# Mutating a minibinder against a Lactobacillales helix-turn-helix regulator

The target is a helix-turn-helix transcriptional regulator from Lactobacillales, possibly a single domain of it, and the binder is an 87-residue minibinder. All structures here are computed, as is every verdict on whether a mutation helps, hurts or leaves binding alone; nothing is measured.

Target sequence: MTTWKKFKKSITSIPEDEMTIIDTLSYLQSERIRRGISQKYLAEKIGMKQPQLAKIERMESVPSLTTLNRYAHGLGLEIRMQIIPESKLTSN

Starting design: SFDVSKLSKMERIIVFRILIYILLKHGALSKKEANKHRKRYLRLIGFDDGEDYEDDDEFDEDEEPNEEKEIELLQFLLSLAKKVVNQ

Binder helix 1 supplies much of the modelled interface. Its M10, I13 and I14 lie along the helical stretch of the target from S26 to I33, its V15, I18 and L19 gather around target W4, and its Y21 and K25 reach target I14 and E18. Helix 2 meets target R58 and E60, while helix 3 covers target F7 and I11. A long acidic loop places binder F47 against target I33 and binder D49 beside target R32.

Each step makes one mutation in the current lead, which at first is the starting design.

## 1. F47W

Binder F47, in the long loop, rests against target I33, G36 and S38. With tryptophan here, the design is predicted to bind worse, and the mutation is dropped.

W47 keeps target I33 but trades the loop residues for Q29 and S30. The whole binder shifts, and its I13 loses target S30 and I33. The larger ring probably cannot fit where phenylalanine sits.

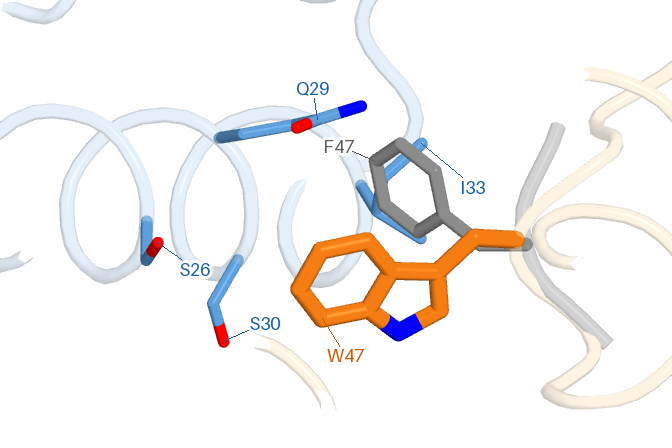
F47W near target S26, Q29, S30 and I33, with the old binder laid onto the new pose, the old side chain in gray, the new one in orange and target residues in blue. Each close-up shows one of several predicted models, with close polar atoms joined by dashes; the text goes by what most predictions agree on, which may be fewer bonds.

## 2. Y53H

Binder Y53, further along the loop, only grazes target Q39. Histidine leaves predicted binding about the same, so the current lead stands.

H53 makes no lasting contact with the target. Binder M10 picks up target R34, and binder D49 loses its backbone-to-backbone hydrogen bond with target Q39. The tyrosine seems to contribute little.

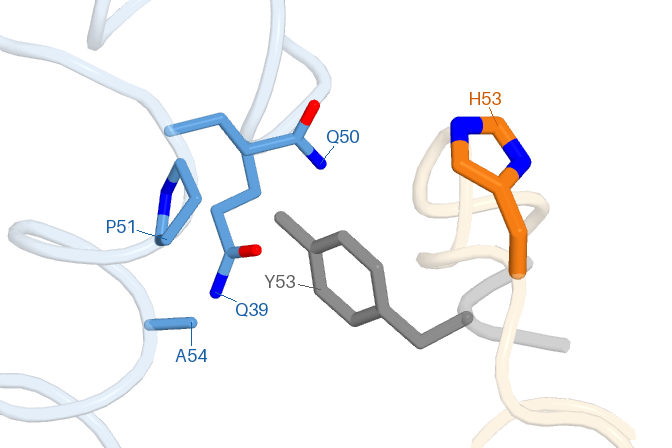
Y53H with target Q39, Q50, P51 and A54.

## 3. R38K

On helix 2, binder R38 lies against target R58 and hydrogen-bonds to its backbone, although both side chains are positive. The lysine variant is predicted to bind worse and is set aside.

K38 only brushes target Q29, Q39 and E57, while binder E51 gains a salt bridge to target R58. Lysine keeps the charge without reproducing the arginine's contacts, but these changes alone do not establish the cause of the decline.

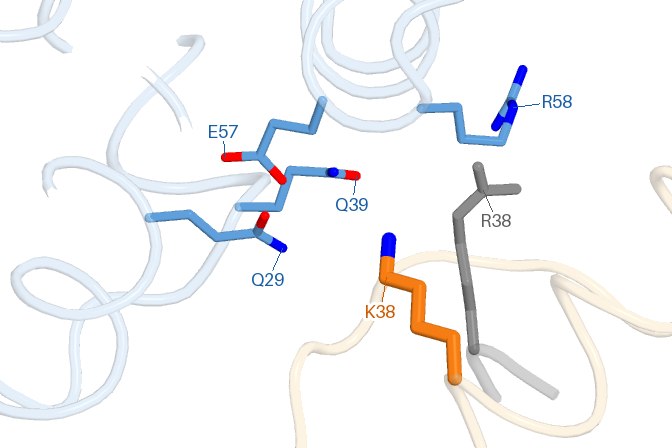
R38K with target Q29, Q39, E57 and R58.

## 4. R38Y

Tyrosine now replaces the same binder arginine, which bonds to the backbone of target R58. This design is predicted to bind about as well as the current lead and is not adopted.

Y38 hydrogen-bonds to target Q29, and binder N35 comes against target R58. The arginine's bond therefore appears replaceable, and position 38 does not seem to need a positive charge.

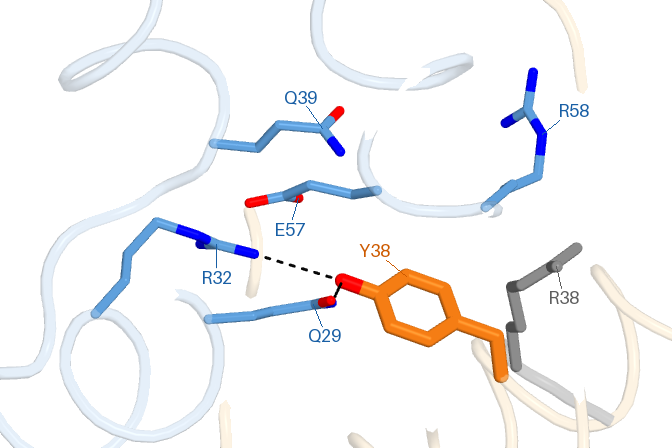
R38Y with target Q29, R32, Q39, E57 and R58.

## 5. M10Y

Binder M10, near the start of helix 1, lies across target Y27, S30 and E31. The tyrosine variant is predicted to bind far worse, so methionine stays.

Y10 sits against target S26 and Y27, and the binder moves on the target. Binder I14 loses target Y27 and S30, and binder I13 loses target I33. A rigid, bulky ring probably cannot follow the path of the flexible methionine, and so disturbs the packing of its neighbours.

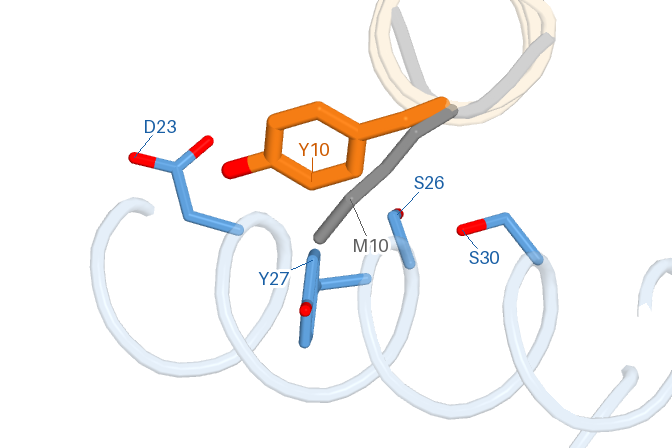
M10Y near target D23, S26, Y27 and S30, with the old binder superposed on the new pose.

## 6. D49R

In the loop, binder D49 forms a salt bridge with target R32 and hydrogen-bonds to the backbone of target Q39, with the acidic target E57 nearby. With its charge reversed, the design is predicted to bind worse and is discarded.

R49 finds no stable partner, plausibly because target R32 repels it. Binder D52 takes over the salt bridge and a bond to the target Q39 backbone, but apparently this does not make up the loss.

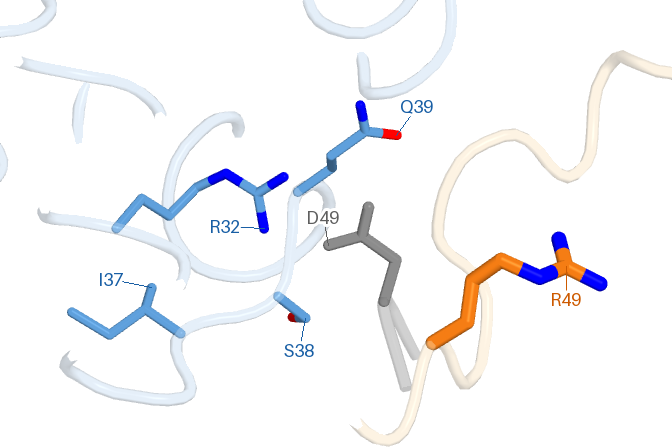
D49R with target R32, I37, S38 and Q39.

## 7. Y53L

Leucine replaces binder Y53, the loop residue in faint contact with target Q39. Predicted binding is essentially unchanged, and tyrosine is retained.

L53 settles against target A54, a small hydrophobic contact with no evident benefit. Together with the histidine result, this suggests a tolerant position.

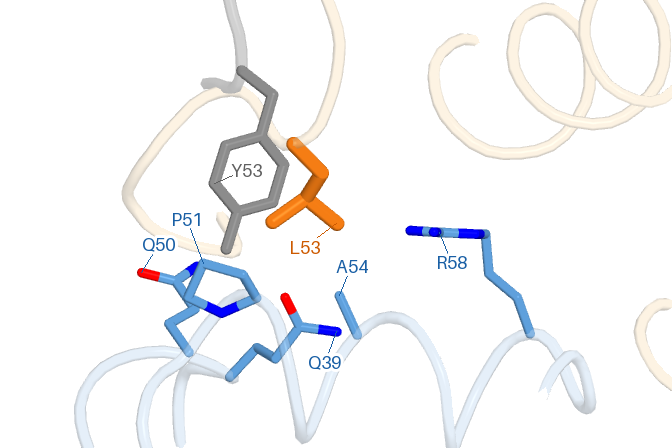
Y53L with target Q39, Q50, P51, A54 and R58.

## 8. I14A

Binder I14, on helix 1, nestles among target S26, Y27 and S30. Cutting it back to alanine gives a design predicted to bind far worse, and the current lead is kept.

A14 touches target W4 in place of those residues. Further along the helix, binder L19 loses target W4 and binder K25 loses the target's own I14. The small serines probably leave a hollow that isoleucine fills and a methyl group cannot.

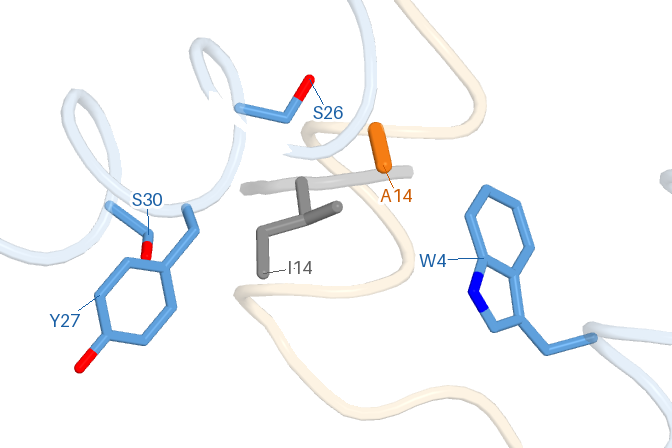
Binder mutation I14A with target W4, S26, Y27 and S30.

## 9. R38Q

Neutral glutamine takes the place of binder R38 on helix 2, beside target R58. The variant is predicted to bind neither better nor worse and is not carried forward.

Q38 makes only glancing contact with target E57 and R58. It gives up the arginine's hydrogen bond without penalty, so that loss alone cannot explain step 3. One possibility is that a positive charge near target R58 is costly unless other contacts offset it.

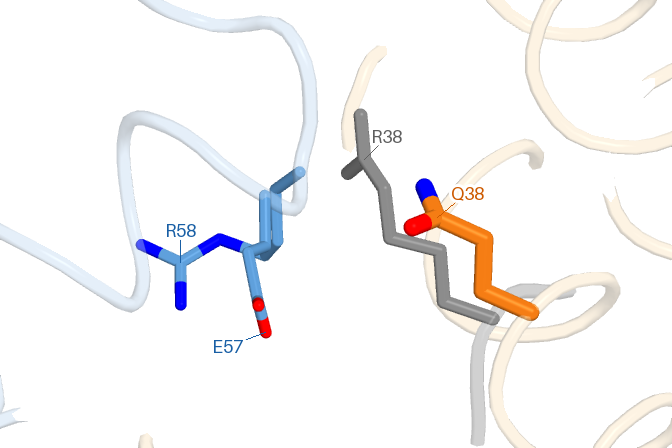
R38Q with target E57 and R58.

## 10. F2Y

Binder F2, in the N-terminal loop, leans on target T3 and W4. Adding a hydroxyl to the ring makes no real difference to predicted binding, and phenylalanine remains.

Y2 merely skims target T3, while binder L78 and A81 on helix 3 gain contact with target W4 and F7, respectively. Either the original contact matters little or helix 3 compensates.

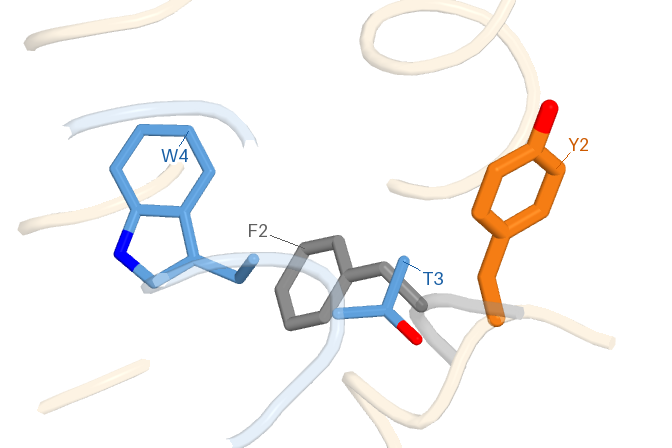
F2Y with target T3 and W4.

## 11. D49E

Binder D49, the loop partner of target R32 and Q39, is lengthened by one methylene. The glutamate version is predicted to bind about equally well, leaving the current lead in place.

E49 preserves the salt bridge to target R32 and a hydrogen bond to the target Q39 backbone, though the backbone-to-backbone bond goes. Set beside D49R, this suggests that negative charge matters more here than length.

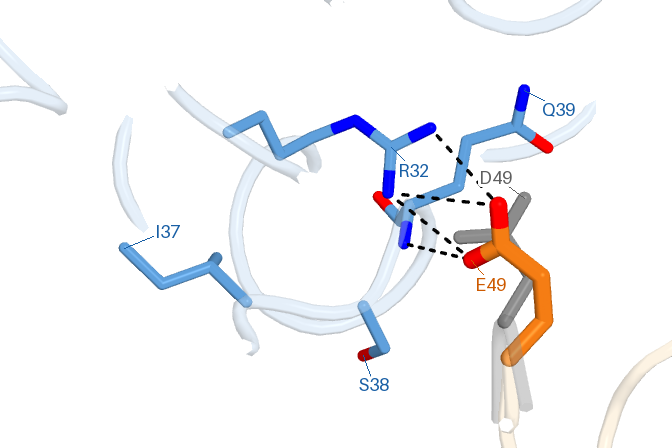
D49E with target R32, I37, S38 and Q39.

## 12. M10Q

Glutamine replaces binder M10, which spans target Y27, S30 and E31 from helix 1. The design is predicted to bind better and becomes the current lead.

Q10 stays against target S30 and hydrogen-bonds to both S30 and E31. On helix 3, binder A81 and V85 gain contact with target F7. Glutamine is about as long and flexible as methionine, so it probably fits where tyrosine does not, and its amide suits a surface that offers a hydroxyl and a carboxylate.

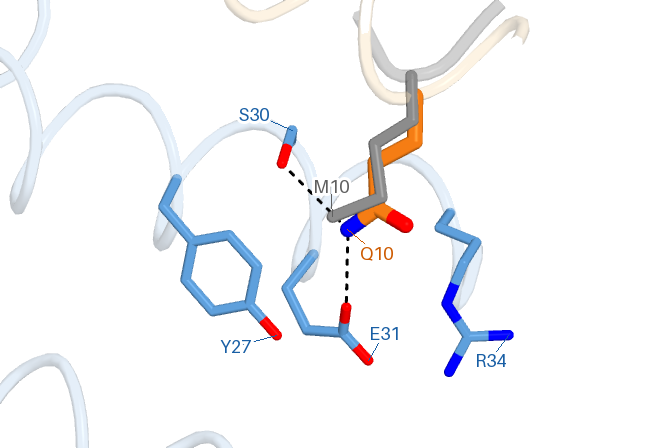
M10Q with target Y27, S30, E31 and R34.

## 13. F2N

With Q10 in place, asparagine replaces binder F2, the N-terminal ring against target T3 and W4. Predicted binding holds level, and the mutation is not kept.

N2 has no persistent target contact, but binder D3 now meets target T2 and T3 and hydrogen-bonds to the T3 backbone. As with F2Y, the ring's contacts seem dispensable, perhaps because other residues can substitute.

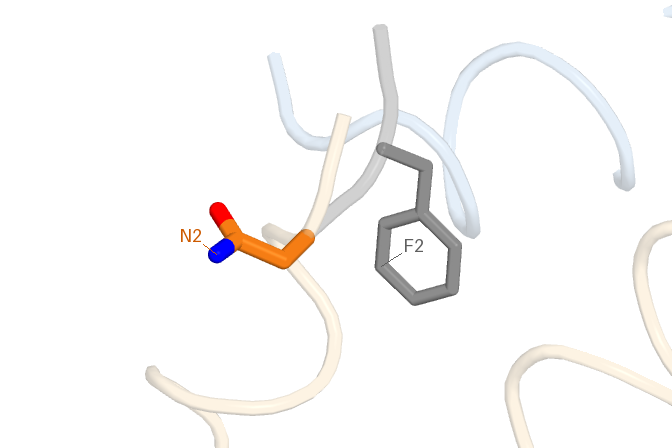
F2N with the old binder superposed on the new pose and no target residue near enough to draw.

## 14. R17M

Binder R17, midway along helix 1, lies against target Q29 and hydrogen-bonds to it and to the backbone of target E57. With methionine, the design is predicted to bind better. It becomes the current lead, carrying M10Q/R17M.

M17 fits among target S26, Q29 and M59. Elsewhere, binder H26 meets target I14, binder K31 touches target E60, and binder R38 no longer holds its charge close to target R58. The likely gain comes from nonpolar packing in a spot where arginine must be partly desolvated and, in the starting model, sits near the positive target R32.

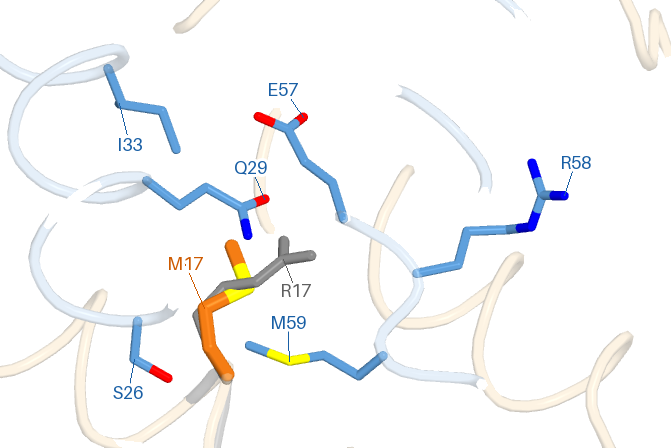
R17M with target S26, Q29, I33, E57, R58 and M59.

## 15. L24Y

Binder L24, late in helix 1, contacts target M59 in the current lead. Tyrosine is predicted to bind much the same, so leucine stays.

Y24 only grazes target M59 and E60. Binder M17 loses target M59, while binder H26 gains packing against target S13. The ring appears to be tolerated without adding anything, and the benefit of M17 may not rest on target M59 alone.

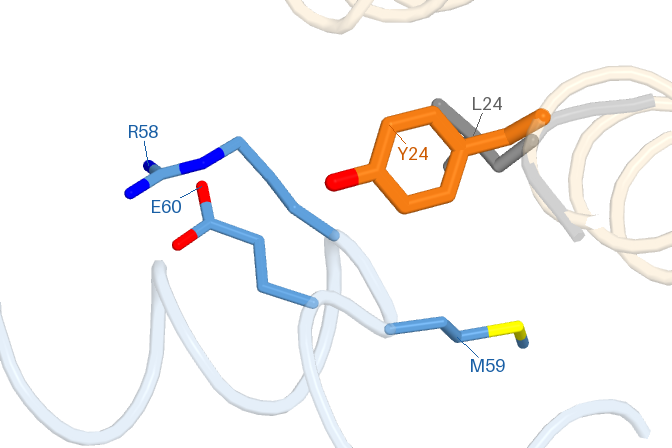
L24Y with target R58, M59 and E60.

## 16. R38K

Lysine is tried again at binder R38, which in the current lead has only faint contact with target E57, R58 and M59. The prediction shows no appreciable change in binding, and arginine is retained.

K38 hydrogen-bonds to target Q29 and the backbone of target E57. These bonds are absent in step 3, which may be why the same mutation is costly there and harmless here. A mutation's effect can depend on the design around it.

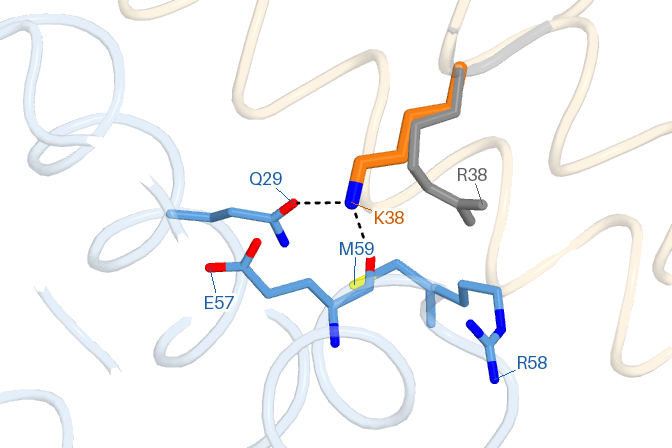
R38K with target Q29, E57, R58 and M59.

## 17. E54D

Binder E54, in the acidic loop, forms a salt bridge with target R58. Shortened to aspartate, it gives a design predicted to bind about as well, and the current lead is unchanged.

D54 does not engage the target consistently. An exposed salt bridge from a flexible loop is probably worth little, since water competes for both charges.

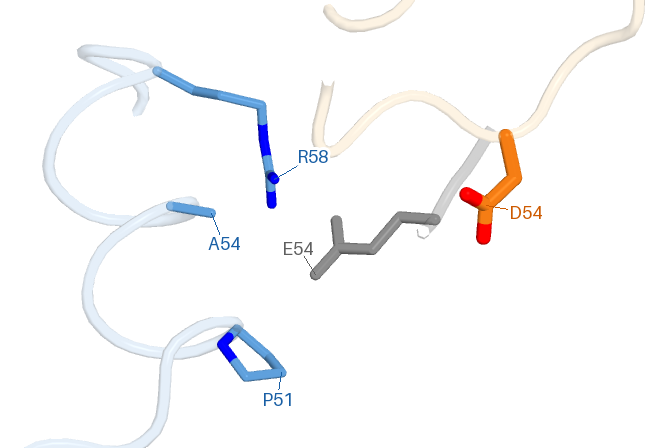
E54D with target P51, A54 and R58.

## 18. R38Y

Tyrosine is retried in place of binder R38, which brushes target E57, R58 and M59 from helix 2. Predicted binding is on a par with the current lead, which stays.

Y38 hydrogen-bonds to target Q29 and rests against target R58, and binder I20 gains contact with target M59. As in step 4, the new contacts bring no clear advantage, and the structure does not show why.

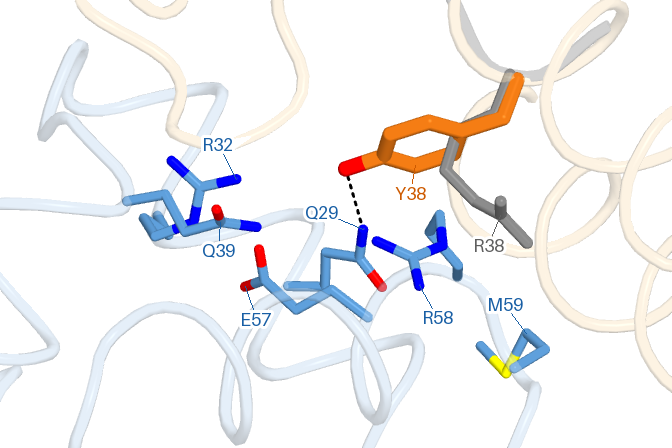
R38Y with target Q29, R32, Q39, E57, R58 and M59.

## 19. I20T

Binder I20, on helix 1, is only just within reach of target R58. The threonine variant is predicted to bind similarly and is not adopted.

T20 lies against target M59. That a smaller, more polar side chain serves equally well suggests a position at the margin of the interface.

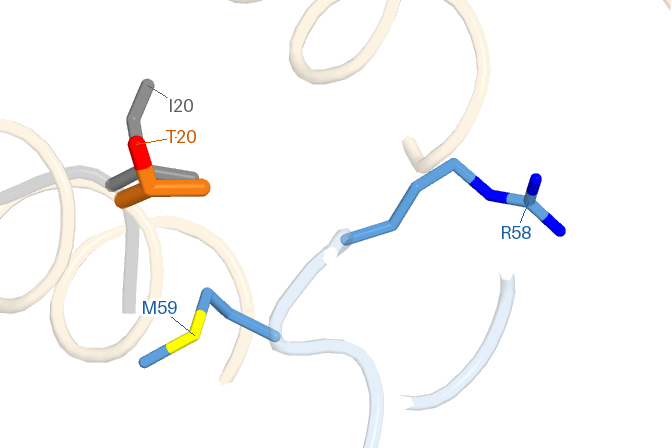
I20T with target R58 and M59.

## The final design

The best design carries M10Q/R17M. It is predicted to bind far better than the starting design, and its interface is modelled with confidence.

Final sequence: SFDVSKLSKQERIIVFMILIYILLKHGALSKKEANKHRKRYLRLIGFDDGEDYEDDDEFDEDEEPNEEKEIELLQFLLSLAKKVVNQ

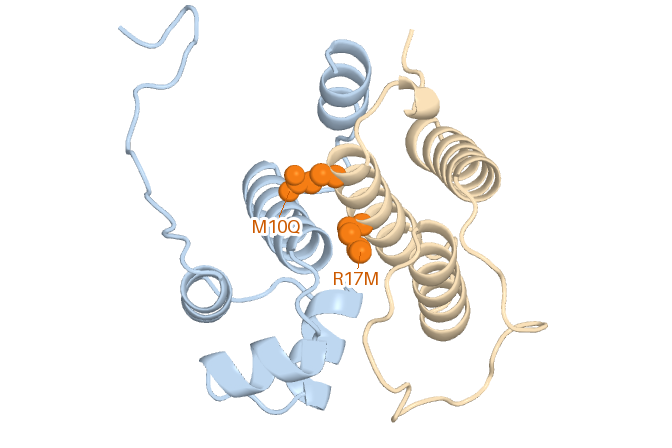
The whole final complex, with the target in pale blue, the binder in pale orange and the side chains introduced by M10Q/R17M as orange spheres.

## What this target wants from a binder

The predictions favor a binder whose helix 1 fits closely along target S26 to I33. Binder position 10 does best with a flexible, polar glutamine that bonds to target S30 and E31. Position 14 favors the hydrophobic bulk of isoleucine against target S26, Y27 and S30, and position 17 favors methionine over arginine beside target S26, Q29 and M59. In the binder's loop, the preferences are phenylalanine at 47 against target I33 and an acid of either length at 49 opposite target R32.

The final model also keeps binder V15, I18 and L19 around target W4, binder Y21 and K25 at target E18, and helix 3 over target F7 and I11, although no mutation tests these residues. Binder positions 2, 20, 24, 53 and 54 accept the substitutions tried without predicted gain. So does position 38, apart from lysine in the starting design.

The predictions weigh most heavily against tyrosine at binder position 10 and alanine at 14, and also against tryptophan at 47 and arginine at 49. They argue for avoiding rings large enough to shift the binder, gaps in the packing of helix 1, and positive charge facing target R32.